How do you grip a helical surface where charged glutamates and polar glutamines lie among greasy side chains? A binder has to cover the hydrophobic patches while offering partners to any polar group it takes away from water. That is the problem posed by this site on a DUF1722 domain-containing protein from Lactobacillales.

The target sequence: MSDASLKTYQKQWAYQKYWVMAHSQQHYNALRELFKGNQWSEEKVLTFHCLIEEAQAIPPTVKSLRTAYQHVWGYFKKVASQEEKDHFKDLDAQLETKSEEMLCFLQEMTAHYQPSYLLSCRLITKGP

The starting binder, a nanobody: QLQLVESGGGLVQAGGSLRLSCTASGFTFAMGWFRQGPGKEREFVASIFVSSGITYYADSVKGRFTISRDNAKNTLYLQMNSLKSEDTAVYYCAATQDFLRTRVDIADDYDYWGKGTRVTVSS

Predicted complex (target, then binder):
């Protein structure tokens, strides 16, 4: 199992990390730890796929969505206008009923500011 | 097919006001106004994100023009005040349904366009 395999899965993890966080903090933590320290292996490839499938089976909660959306918002904190910051705060306070509006707003912010990571990430491009 | 129909253009004296309208036949992610003056390239005027209602303006129109949208009527407006001869142009309504390619001030990122409405500002 080579450096090319590791790079492939690092890319797949980067694509999915906030999507996984929106579904399960536990699975996010497990996947993050999978890429630490030790050499990449076929066993780790199987574990990666298993953890992604398990996360897909867990419905997002308001708590897990809030955490993921706050991490996405971090990309905008230094550049956002006061109007944009106020809008985020309003949606975050009402996330239980406004989670779809929050996703749409973060998509609008991603369109406006063009952060390269968010333009390609699963959570923003496909939704939870 | 999303259709955009502008209205409200006309002849107005400098310092005057005019309101443009654009009705969309379906869903939009973002909408905007662009203009093309005589012998010039099409340029950005103003845009709005449909969900948040947040607006953006070209520097040349800030403080004079106001973009807004009536969501119930699917209608975009451009209120133009303190008009100058430099504002003479054909004004185009534009829209996109694709958030991944929408830089709000870039014409090429808008997929749908109205036919335009002419605004002439006389001295």

Every structure and binding effect here is a computer prediction, not a measurement. Numbering runs sequentially along each chain, with no antibody scheme, and all edits are to the binder.

What does F99→P + D109→Q do? Both sit in CDR3, the third binding loop, where F99 rests on target Q107 and I124 and D109 has no steady partner. The predicted effect is strongly negative, with no reliable binding pose. Proline may bend the loop unfavorably, though the edits cannot be separated here.

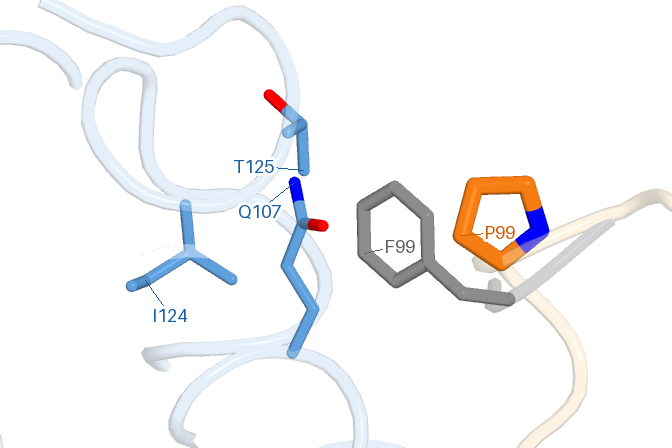
F99→P overlaid on the earlier pose near target Q107, I124 and T125, with the old side chain gray, the new one orange and target residues blue. In every panel, a dashed line is a polar contact in that particular model; the discussion ignores those that don't recur across predictions.

Can F99→R put a charge where the ring meets target Q107 and I124? It is predicted to be damaging, so the starting design stays. The mutant cannot be placed with confidence, perhaps because arginine suits this partly hydrophobic patch poorly.

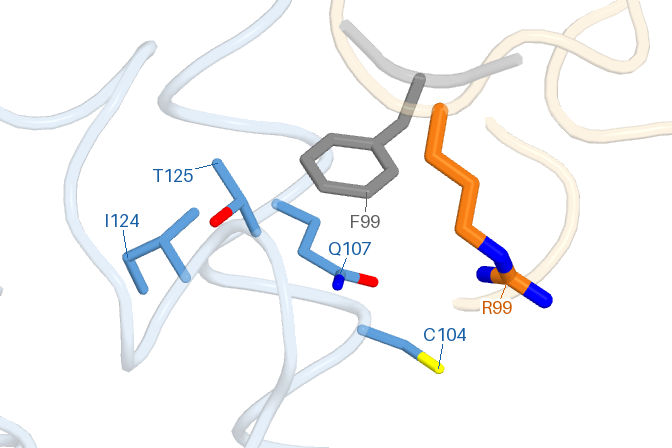
F99→R beside target C104, Q107, I124 and T125.

What about F99→L, which replaces the same ring with a smaller, branched hydrocarbon? The predicted effect is strongly positive, and this becomes the running best. L99 lies against target Q107, E108 and A111, while its neighbor L100 gains contacts with target Q107, T110 and I124. Binder F29, in CDR1, loses its packing on target E108 and A111. Leucine probably lets CDR3 settle differently, bringing L100 onto the surface that the ring covered.

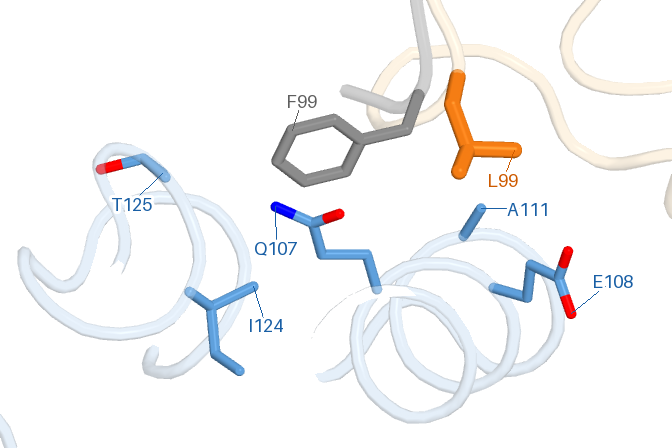
F99→L among target Q107, E108, A111, I124 and T125.

With L99 in place, how does R101→I fare? This CDR3 arginine has no lasting contact with the target, yet the edit is predicted to be highly damaging. No convincing pose emerges, and the contacts do not explain why.

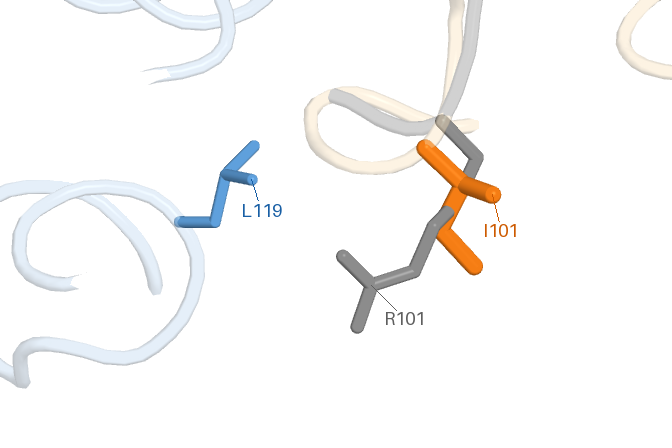
R101→I near target L119.

What happens with T102→V + D109→N? In CDR3, T102 only grazes target A111, and D109 has no regular partner. The predicted effect is sharply negative, leaving the binding mode uncertain. Both edits roughly preserve size, so the lost hydroxyl or lost charge may matter to the loop itself.

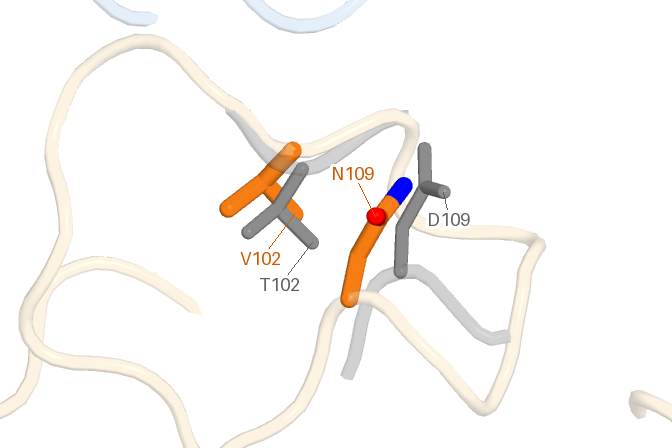
T102→V + D109→N, with no target residue close enough to draw.

How does CDR2 respond to S52→V? The serine touches target H87 and hydrogen-bonds to target E108 through both backbone and side chain. Valine is predicted to be very damaging, and no dependable complex results. A likely reason is that it puts a bulkier, nonpolar group beside a carboxylate that needs a donor.

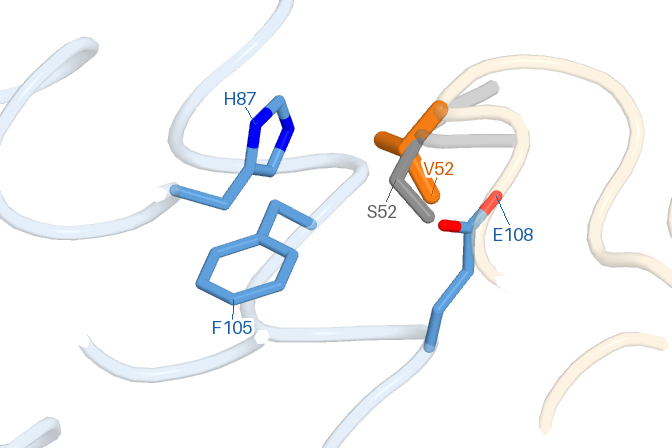
S52→V beside target H87, F105 and E108.

What if R103→W offers an aromatic ring where the CDR3 arginine leans on target Q114? The predicted effect is strongly negative. The nanobody finds no clear seat, possibly because a rigid indole cannot fit where a flexible, polar chain does.

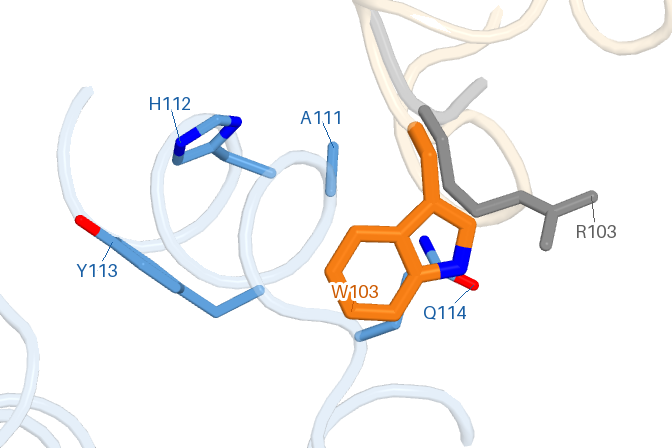
R103→W overlaid on the earlier pose, near target A111, H112, Y113 and Q114.

What does D109→Q do alone? Although the aspartate has no steady hold on the target, replacing it is predicted to be severely damaging. The pose becomes uncertain, for reasons the contacts do not reveal.

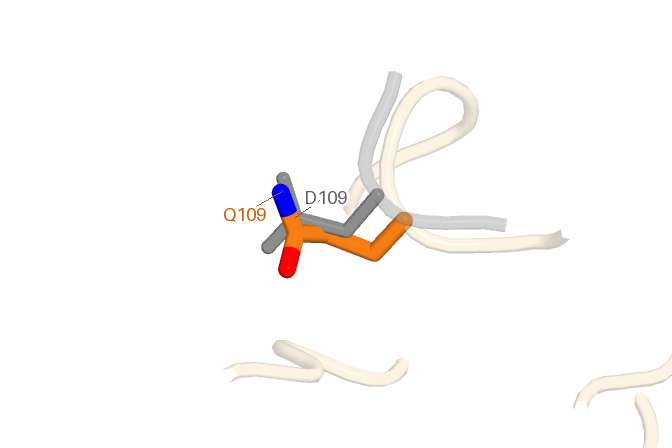
D109→Q, with no target residue near enough to show.

Is there room for Y56→W? This tyrosine, at the edge of CDR2, hydrogen-bonds to target E84 and nestles against both it and target H112. The predicted effect is heavily negative, with no trustworthy pose. Tryptophan remains aromatic, so the missing hydroxyl or the extra bulk is probably responsible.

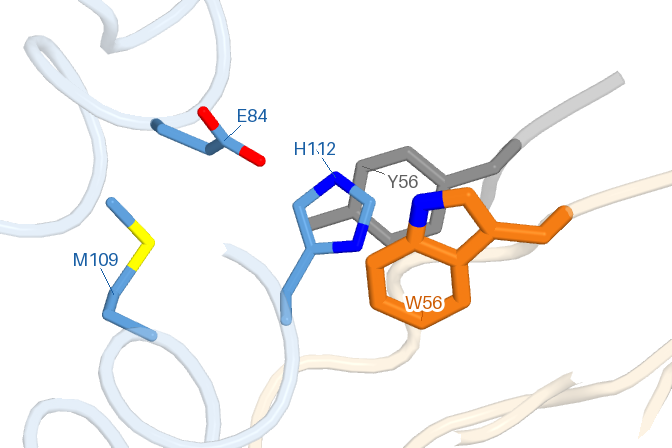
Y56→W near target E84, M109 and H112.

What comes of F29→W + I54→P? Binder F29 now just brushes target E108, whereas I54 in CDR2 covers target E83, E84, H87 and F105. The pair is predicted to be very damaging, and no clear arrangement emerges. Proline could sacrifice that packing and distort the loop, but the tryptophan may contribute too.

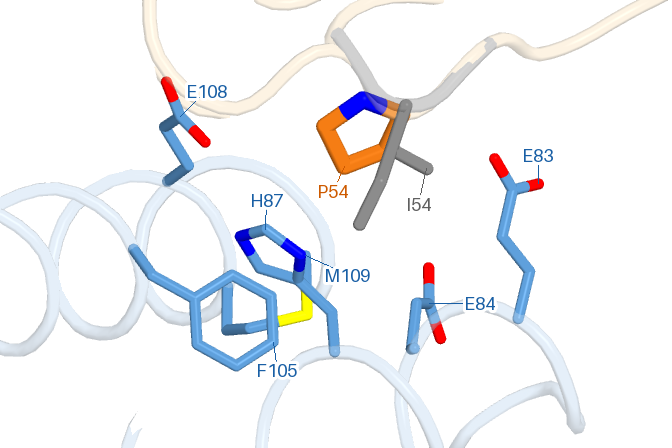
I54→P overlaid on the earlier pose, with target residues including E83, E84, H87 and F105.

Can other polar groups serve, as in S52→Q + Y56→S? The original hydroxyls bond to target E108 and E84, with packing on target H87 and H112. Here the predicted effect is strongly negative and the pose is unresolved. Reach may be the trouble, since glutamine is longer than serine and serine is far shorter than tyrosine.

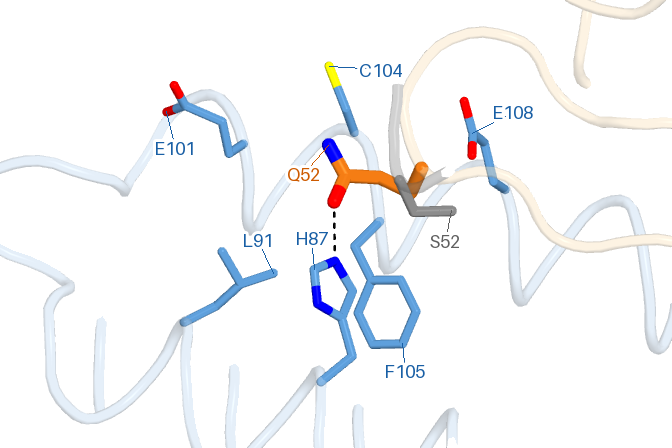
S52→Q with surrounding target residues, including H87, F105 and E108.

How about Y56→N, which offers an amide in place of the phenol that meets target E84 and H112? It is predicted to be highly damaging, with no reliable placement. Since larger and smaller replacements both fare badly, tyrosine's pairing of a ring with a far-reaching hydroxyl seems to matter.

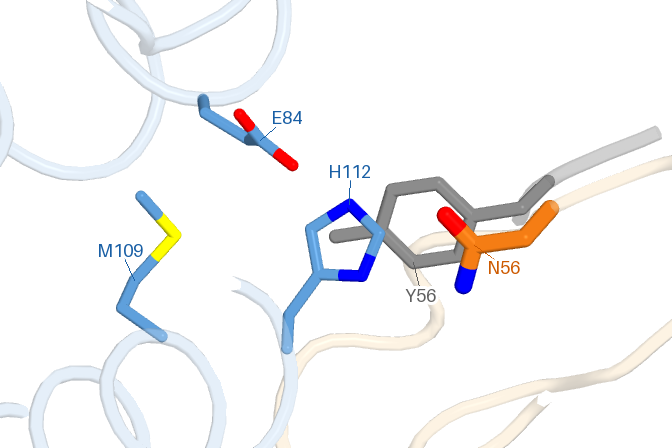
Y56→N near target E84, M109 and H112.

What follows from R101→K + R103→T? Binder R101 has no consistent partner, while R103 lies against target Q114. The predicted effect is markedly negative, and the complex is poorly defined. Threonine may be too short to replace R103, though lysine cannot be cleared just because it keeps the charge.

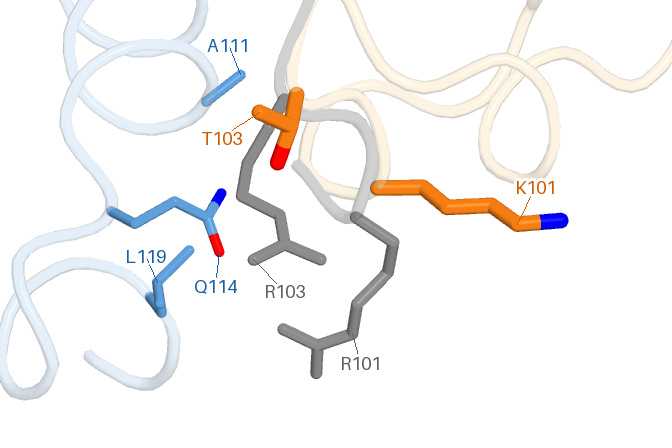
R101→K + R103→T near target A111, Q114 and L119.

And A107→R + D109→Q? Neither of the original CDR3 residues holds a steady contact with the target. This mutant is predicted to be strongly advantageous and becomes the running best. Binder R107 still has no regular partner, and Q109 only skims target A111 and Q114.

The gains lie elsewhere in the loop. The backbone of binder R101 now hydrogen-bonds to target Q114, replacing a bond from the L100 backbone. Binder T102 meets target L119, and binder R103 bonds to the backbone of target A111. The edits, which make the loop more positive, probably act by reshaping it. D109→Q alone is predicted to be damaging and A107→R is untested alone, so the benefit can be assigned only to the pair.

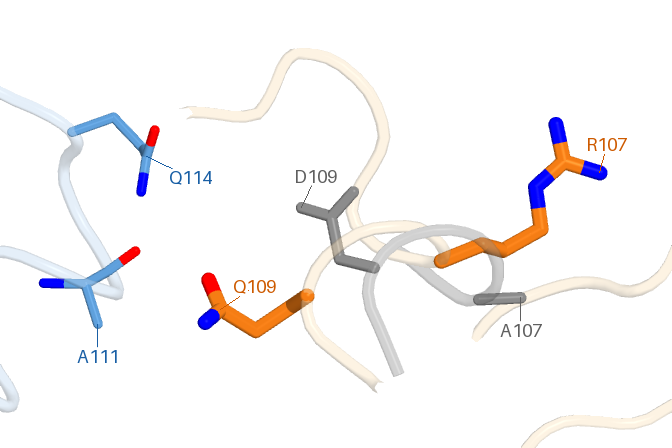
A107→R + D109→Q with target A111 and Q114.

With binder R107 present, what does L99→F + Q109→D do? It restores the starting residues where L99 touches target Q107, E108 and A111 and where Q109 skims target A111 and Q114. The predicted effect is strongly negative. F99 lands on target Q107, I124 and T125, and D109 has no steady contact. Binder F29 gains packing on target Q107, E108 and A111, but binder L100 loses target Q107, T110 and I124. This supports the idea that the ring displaces L100, although the aspartate may share the blame.

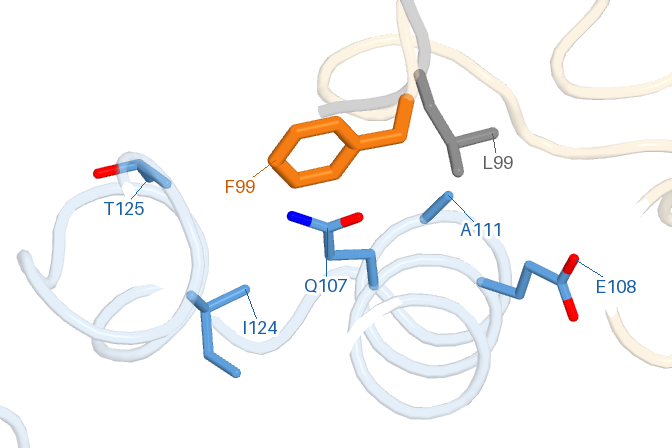
L99→F among target Q107, E108, A111, I124 and T125.

How does I54→R + R101→L turn out? Binder I54 sits against target E83, E84, H87 and F105, and the R101 backbone bonds to target Q114. The combination is predicted to be very damaging and yields no credible pose. Despite the nearby glutamates, position 54 may need compact hydrophobic packing more than a charge, or leucine may unsettle CDR3.

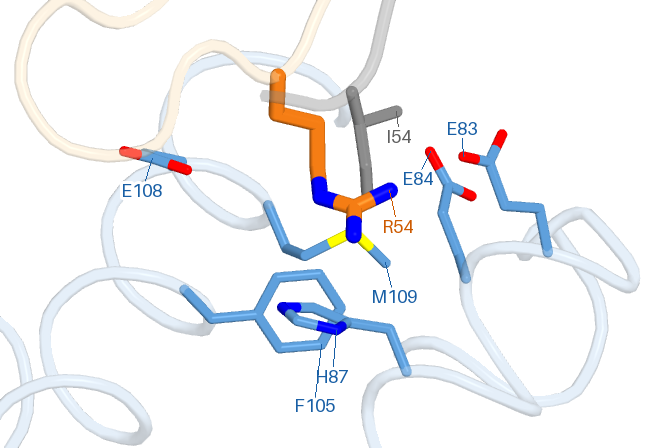
I54→R with target residues including E83, E84, H87 and F105.

The best design overall carries F99→L + A107→R + D109→Q. It is predicted to be far better than the start, and its interface is modelled with confidence.

Its sequence: QLQLVESGGGLVQAGGSLRLSCTASGFTFAMGWFRQGPGKEREFVASIFVSSGITYYADSVKGRFTISRDNAKNTLYLQMNSLKSEDTAVYYCAATQDLLRTRVDIRDQYDYWGKGTRVTVSS

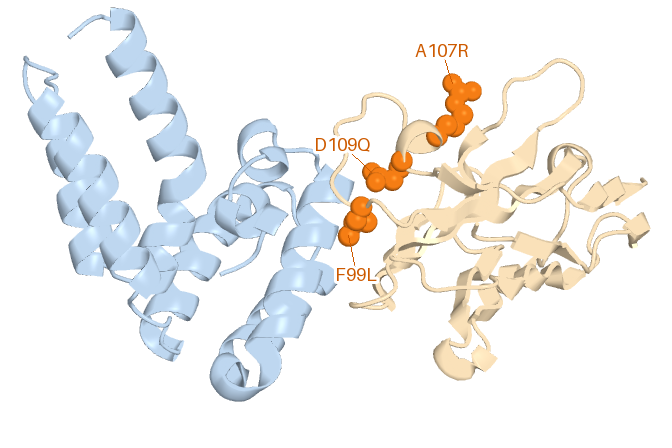
The whole final complex, with the target pale blue, the binder pale orange and the side chains that differ from the start as orange spheres.

So what does this target want? Around CDR2, the predictions favor hydroxyls with the proper reach: binder S52 for target E108, supported by the S51 backbone, and binder Y56 for target E84. Hydrophobic packing surrounds them, with binder I54 against target H87 and F105, and binder F49 against target A111 and H112.

In CDR3, they favor leucine at 99, which appears to leave L100 free to cover target T110, I124 and T125. They also favor keeping binder R101, T102 and R103, which engage target Q114, L119 and the backbone of A111 and H112, and having binder R107 and Q109 together. They argue against phenylalanine or arginine at 99, against changing the reach or polarity of 52 and 56, and against the hydrophobic swaps tried at 101 and 103. Even residues with little direct contact deserve care, because their predicted effect can depend on the rest of the loop.